Interface mutations in a minibinder against a Paraburkholderia glutaredoxin family protein

The site on this Paraburkholderia glutaredoxin family protein posed a mixed chemical problem. A binder had to cover aromatic and aliphatic side chains while accommodating the charged groups and loop backbone between them.

Target sequence: MPTACATLTLYGRAWCHLCDDMRAALEPLLAEFGATVEIIDIDADPALEARYNELVPVLAIGGIELCRYRFEEAPVRAALTQLAASTRE

Starting sequence of the 93-residue helical binder: MEELLREFKRKLRELLERLKVSSEKGQKKLERAADKNMRNTIKAAREFIKSGELKSEEEVRRFLNKHYEMMEKNMRKEYEEIKKEEAKKKKHS

The two are predicted to dock like this:
């Protein structure tokens, strides 16, 4: 059976340097854990724009925010480690 | 640090003036995208100053310059796309 793959969500917008920086900083951890990221443009959905306007980038997993504005490895690694441990059991 | 934030806003508004297009719809698209990104960047900068991630005027200036450069690149690209659309409509009108 294929291994379950954790998927993070990156809420961002076009022309966003911080969003690009966060994606780039995230890539090594994605590779390490075999995880993926779904990138969502908040300006394509009025509800997301209302919620996240001026607050992007926001990185989340399972509806739980891990960091915003700047990538923070510790919470992201902890979340991915927890999921890897759960799937091994 | 407020002066650097005001300078960032001024530079972006001046760029918008240089990138004026004939299409009202196109101009609004450029202005909205620039405004949304400008506000997001300023709010991020203020949070980083408050948290101590940006500790000096030089760090704030570098942060804002980096964001300005990306915004300028994207604004110019979008401007060119809008100008292409205008030329197309003029040809068919």
């Amino acid at each position: 059976m294929p291994t379950a793959c954790a998927t993070l969500t990156l809420y961002g917008r076009a022309w966003c340097h911080l969003c690009d920086d966060m994606r780039a900083a995230l890539e090594p951890l994605l590779a390490e854990f075999g995880a993926t990221v779904e990138i969502i443009d908040i300006d394509a959905d009025p509800a997301l724009e209302a919620r996240y306007n001026e607050l992007v980038p926001v990185l989340a997993i399972g509806g739980i925010e891990l960091c915003r504005y700047r990538f923070e490895e510790a919470p992201v690694r902890a979340a991915l480690t927890q999921l890897a441990a759960s799937t091994r059991e | 640090m407020e002066e650097l934030l005001r300078e960032f806003k001024r530079k972006l508004r001046e760029l918008l003036e240089r990138l004026k297009v004939s299409s009202e719809k196109g101009q609004k698209k450029l202005e909205r995208a620039a405004d949304k990104n400008m506000r997001n960047t300023i709010k991020a900068a203020r949070e980083f100053i408050k948290s101590g991630e940006l500790k000096s005027e030089e760090e704030v200036r570098r942060f804002l310059n980096k964001h300005y450069e990306m915004m300028e690149k994207n604004m110019r690209k979008e401007y060119e796309e809008i100008k292409k659309e205008e030329a197309k409509k003029k040809k068919h009108s």

All structures and outcomes here were computed rather than measured. Each candidate was made by mutating the working design, the best binder so far, and was compared with it.

(1) Binder Met71, which only grazed target Trp15, was changed to Gln. The predicted grip on the target neither tightened nor loosened. Gln71 hydrogen-bonded to the Trp15 backbone, a gain perhaps offset by the cost of removing water from an amide.

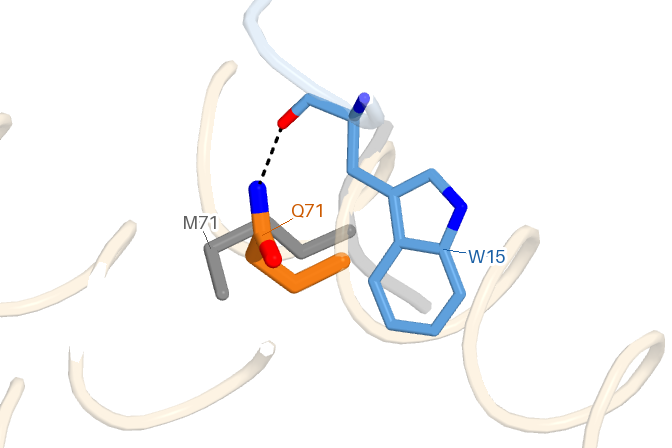
Met71 to Gln beside target Trp15, with the old side chain gray, the new one orange and the target blue. Here and below, any dashes link polar atoms that lie close in one sampled model; only those that persist from model to model count as bonds in the text.

(2) This candidate combined Asn40 to Asp with His67 to Tyr. Asn40 had hydrogen-bonded to target Arg13 and the backbone of Glu54 and Val56, while His67 lay against target His17 and Leu18. Predicted recognition about equalled that of the working design. Asp40 lost the Val56 hydrogen bond but formed a salt bridge with Arg13, and Tyr67 kept both neighbours. Similar shapes probably preserved the fit.

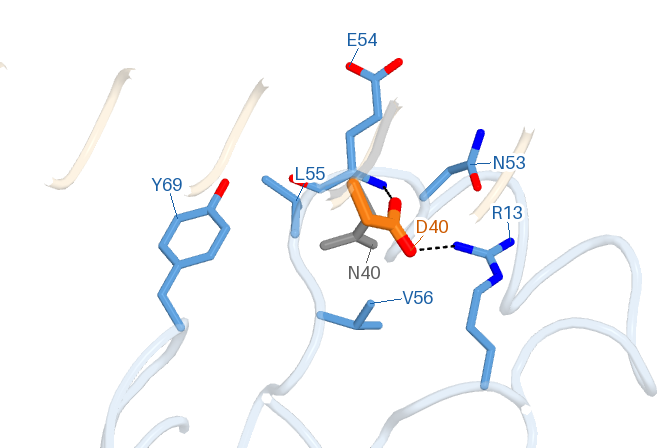
Asn40 to Asp among target Arg13, Glu54 and Val56.

(3) Binder Ala44, which rested on target Tyr69, became Phe. Carrying this mutation, the binder was severely impaired in predicted binding. The ring also reached target Leu18 and Pro57, but its bulk probably disturbed the close seating of the binder's second helix.

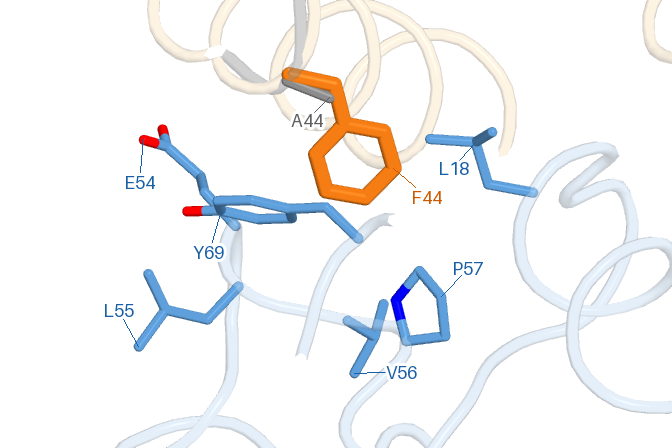
Ala44 to Phe near target Leu18, Pro57 and Tyr69.

(4) Glu53 to Ile replaced a binder loop residue that formed a salt bridge with target Arg70. The modelled grip stayed about the same. Ile53 still touched Arg70 without pairing with its charge, suggesting that the bridge contributed little, as is common for ion pairs exposed to water.

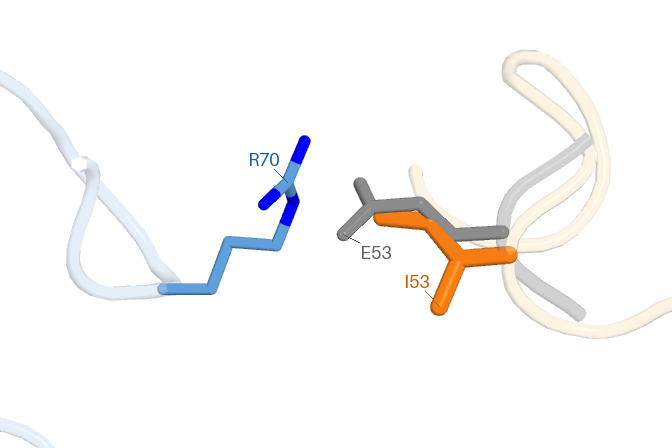
Glu53 to Ile beside target Arg70.

(5) Asn40 to Tyr replaced the amide that linked target Arg13 with the Glu54 and Val56 backbone. Predicted recognition was far poorer than in the working design. Tyr40 reached target Cys16 but kept only the Val56 hydrogen bond, and binder Asn37 lost its bond to target Ala14. The ring seemed too large for this polar niche.

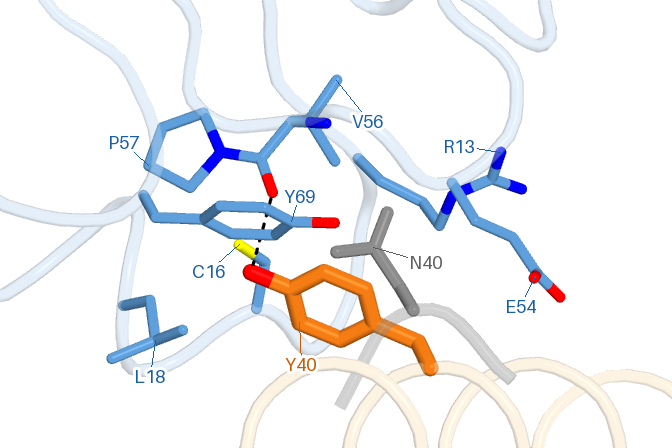
Asn40 to Tyr among target Arg13, Cys16, Glu54 and Val56.

(6) Asn37 to Tyr was paired with His67 to Thr. Asn37 had bonded to the target's Ala14 backbone and touched Trp15, and His67 had contacted target His17 and Leu18. The binder was greatly impaired in computed binding. No reliable binding arrangement emerged, so contacts could not explain the loss or assign it to either mutation.

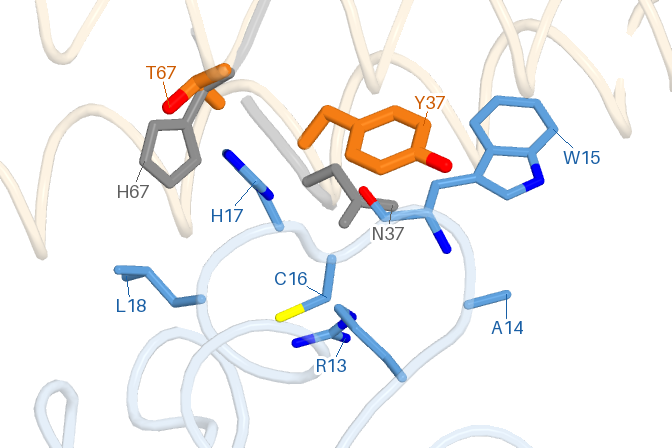
Asn37 to Tyr and His67 to Thr, laid onto the working design's pose near target Ala14, Trp15, His17 and Leu18.

(7) Asn40 to Trp came with Met70 to Gln. Asn40 had bonded to target Arg13, Glu54 and Val56, and Met70 had spanned target Trp15, Cys16, His17 and Asp20. The predicted grip loosened sharply. Trp40 retained only the Val56 hydrogen bond, and Gln70 touched only His17. Either loss could have contributed.

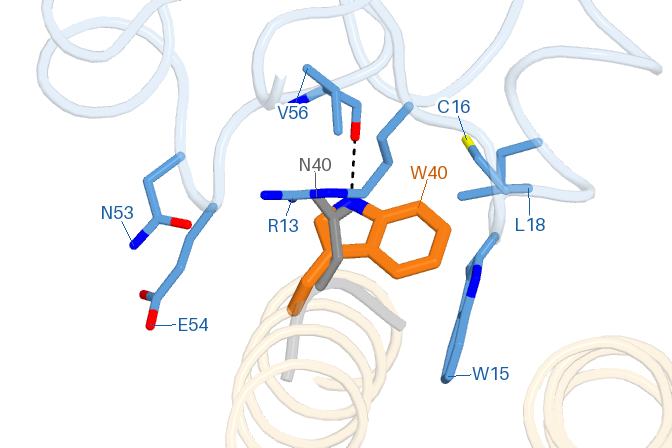
Asn40 to Trp among target Cys16, Leu18, Glu54 and Val56.

(8) Asn37 to Met and Asn40 to Glu removed both amides that bonded to the target backbone at Ala14, Glu54 and Val56. Modelled recognition was much poorer. The binder could not be placed with confidence, leaving the cause uncertain, although longer side chains may have been unable to reproduce those close hydrogen bonds.

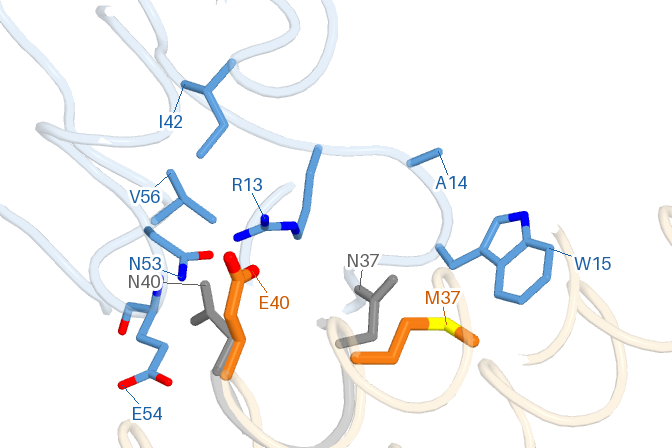
Asn37 to Met and Asn40 to Glu, laid onto the working design's pose near target Arg13, Ala14, Glu54 and Val56.

(9) Ala33 to Lys, beside target Trp15, accompanied Asn40 to Trp, at the link to target Arg13, Glu54 and Val56. With both, the binder was strongly impaired in predicted binding. Lys33 still touched Trp15, whereas Trp40 again lacked the Arg13 and Glu54 hydrogen bonds. This resembled the result with Tyr40 alone, though Lys33 may have shared the blame.

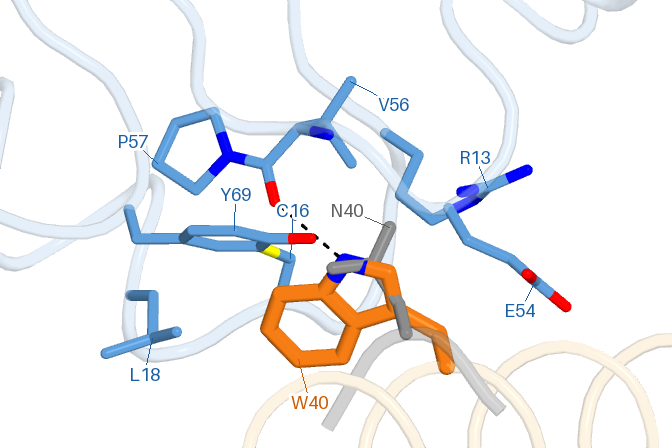
Asn40 to Trp near target Arg13, Cys16, Leu18 and Val56.

(10) Binder His67, which lay against target His17 and Leu18, was changed to Ile. The computed grip loosened greatly, and no dependable model of the complex resulted. Taken with the Tyr and Thr candidates, this suggested that a flat ring suited the position better than a β-branched side chain.

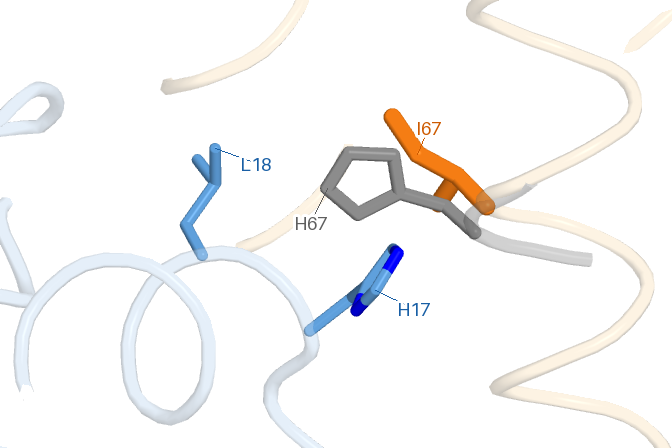
His67 to Ile, laid onto the working design's pose beside target His17 and Leu18.

(11) Binder Arg39, which leaned on target Glu54, became His. Predicted recognition roughly matched that of the working design. His39 kept the contact, which apparently did not require a long, positively charged side chain.

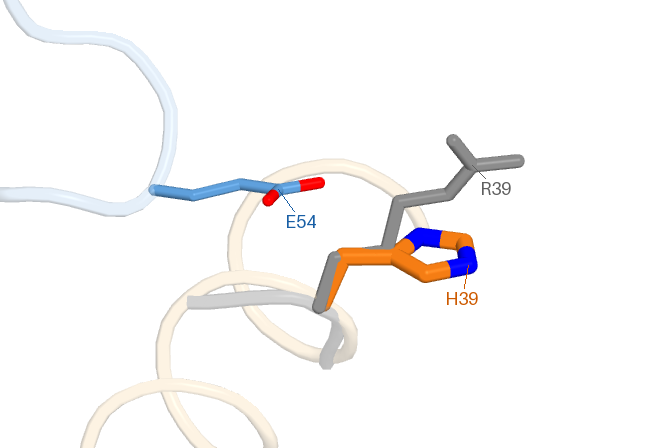
Arg39 to His beside target Glu54.

(12) Glu47 to Asn and Asn74 to Leu altered residues touching target Tyr69 and Trp15, respectively. The binder was impaired in modelled binding. Both contacts persisted and so did not explain the decline. Binder Lys36 came near the like charge of target Arg13, but it had also done so in candidate 2 without evident cost.

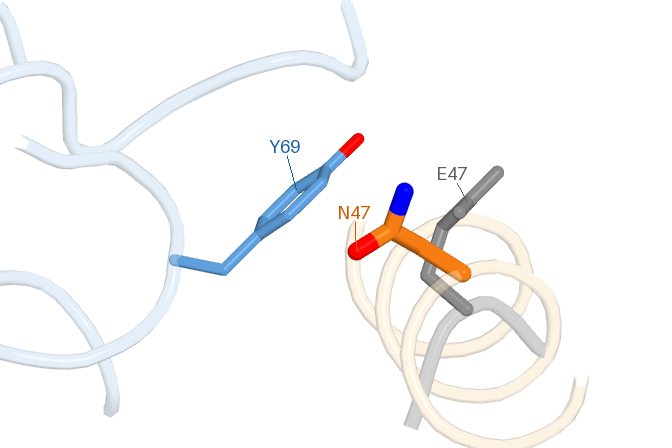
Glu47 to Asn beside target Tyr69.

(13) Lys43 to Arg was combined with Phe48 to Leu. Lys43 had touched target Glu54 and Leu55, and Phe48 had covered target Tyr69 and Arg70. The predicted grip was essentially unaltered. Arg43 formed a salt bridge with Glu54 but left Leu55, and Leu48 kept only Arg70. Gains and losses may have balanced.

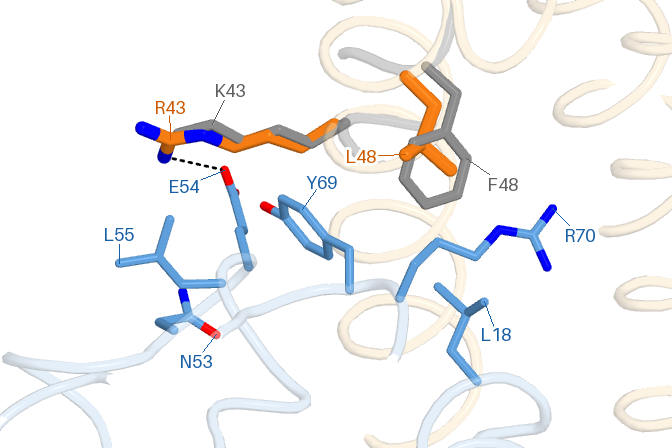
Lys43 to Arg and Phe48 to Leu near target Glu54, Leu55, Tyr69 and Arg70.

(14) Lys36 to Arg came with Ala44 to Leu. Lys36 had formed salt bridges with target Asp43 and Glu49, and Ala44 had abutted target Tyr69. Computed recognition was far poorer. The binder's placement was uncertain. Crowding at position 44 would fit the Phe result, but an effect of Arg36 could not be excluded.

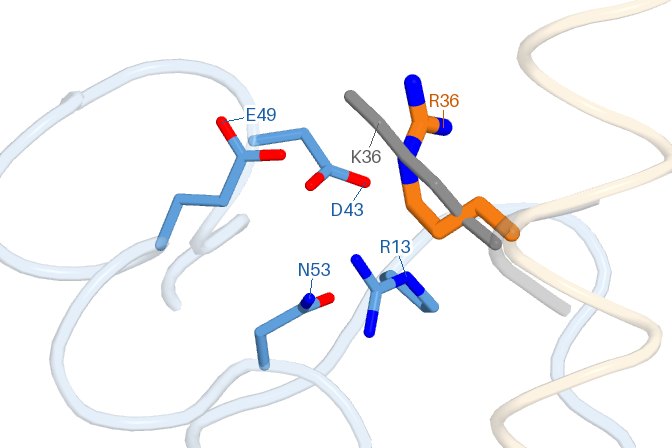
Lys36 to Arg, laid onto the working design's pose near target Arg13, Asp43 and Glu49.

(15) Ala33 to Gln and Asn74 to His changed two residues that contacted target Trp15 from different helices. Carrying both, the binder was improved in predicted binding and became the working design. Both still touched Trp15, and Gln33 added a hydrogen bond to the target's Ala14 backbone, while binder Met70 lost contact with target Asp20. The new bond or the His74 ring against the indole may have helped, but neither mutation was tested alone.

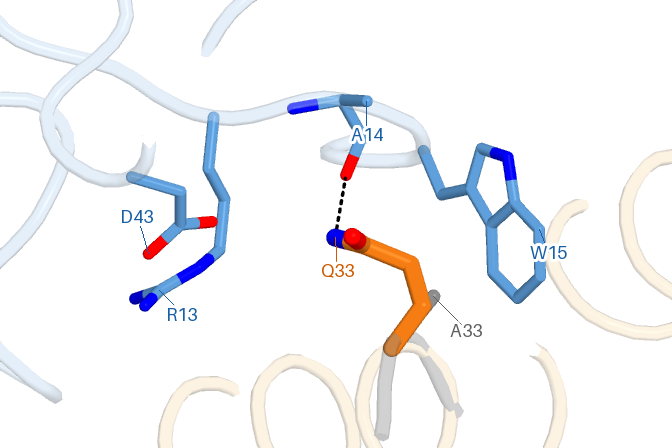
Ala33 to Gln beside target Ala14 and Trp15.

(16) Ala44 to Val and Glu53 to Phe replaced the methyl group against target Tyr69 and the charge paired with target Arg70. The modelled grip loosened relative to the new working design. Val44 additionally touched target Leu18, and Phe53 lay against Arg70. Because Ile53 had been tolerated, bulk at position 44 was the likelier cause.

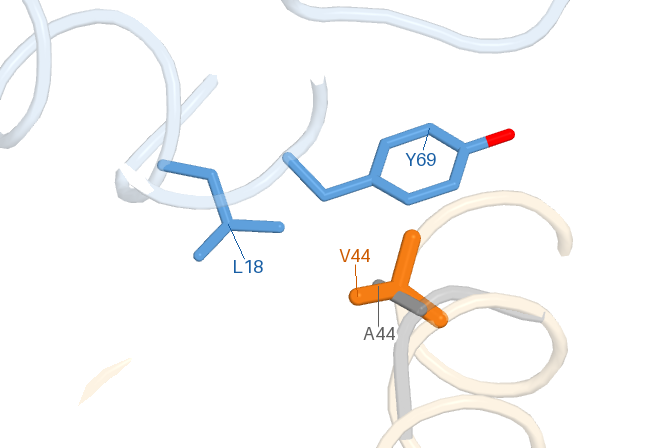
Ala44 to Val near target Leu18 and Tyr69.

(17) Binder Met70, which now touched only target His17, was changed to Tyr. Predicted recognition improved, and this candidate became the working design. Tyr70 lay across target Trp15, Cys16 and His17 and hydrogen-bonded to Asp20. Its ring probably covered this patch better than flexible Met or Gln, while presenting a hydroxyl to the carboxylate.

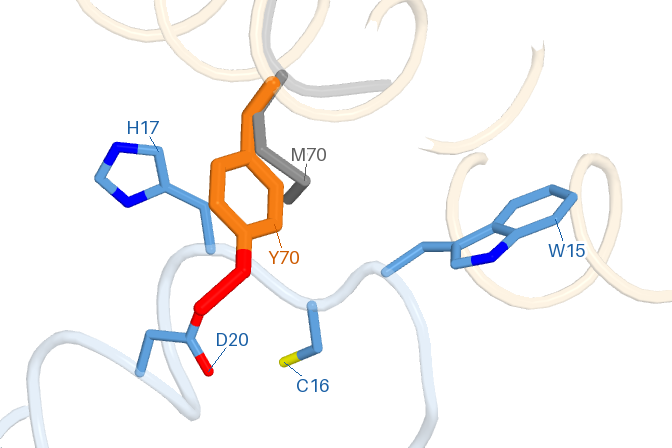
Met70 to Tyr among target Trp15, Cys16, His17 and Asp20.

(18) Glu53 to Val removed the salt bridge to target Arg70, and Lys77 to Glu reversed a charge with no persistent target contact. The binder was essentially unchanged in predicted binding, and the working design was retained. Val53 still touched Arg70 and Glu77 found no stable partner, suggesting that neither charge mattered much.

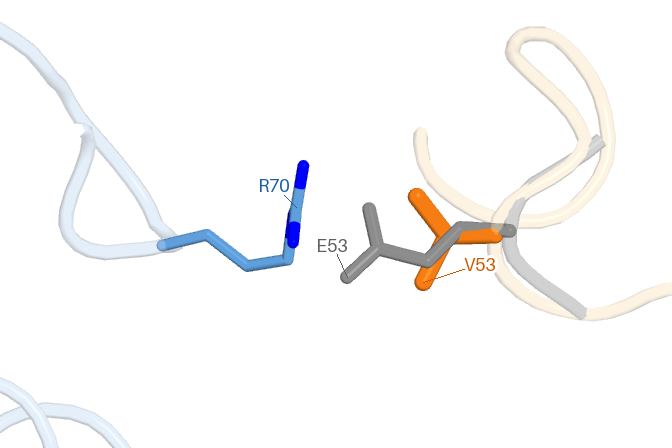
Glu53 to Val beside target Arg70.

The best design overall was candidate 17, carrying Ala33 to Gln, Met70 to Tyr and Asn74 to His. Its interface was modelled with confidence, and its predicted binding was far better than that of the starting design.

Final sequence: MEELLREFKRKLRELLERLKVSSEKGQKKLERQADKNMRNTIKAAREFIKSGELKSEEEVRRFLNKHYEYMEKHMRKEYEEIKKEEAKKKKHS

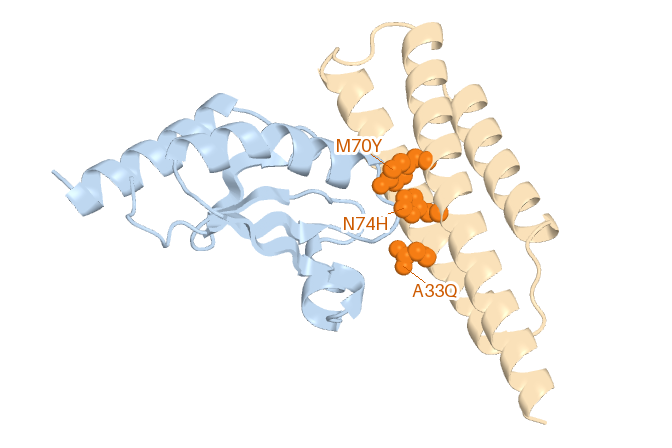
The final complex, with the target pale blue, the binder pale orange and the side chains that differ from the start as orange spheres.

Overall, the predictions favored a binder that hydrogen-bonded to the target's loop backbone while surrounding its Trp15. On the binder's second helix, the amides of Gln33 and Asn37 engaged target Ala14, and compact Asn40 linked target Arg13, Glu54 and Val56. Binder Lys36 paired with target Asp43 and Glu49, and position 44 was best left as Ala. On the third helix, rings were favored: His or Tyr at 67, and Tyr at 70 to reach target Asp20. Binder His74, favored together with Gln33, joined Leu30, Met75 and Glu78 around the target's tryptophan.

The predictions argued against aromatic residues at binder position 40, added bulk at 44 and β-branched residues at 67. Replacing Asn37 also fared badly, though it was tried only alongside other mutations. The substitutions tried at binder positions 39, 43, 48, 71 and 77, and Ile or Val at 53, were tolerated but brought no predicted gain.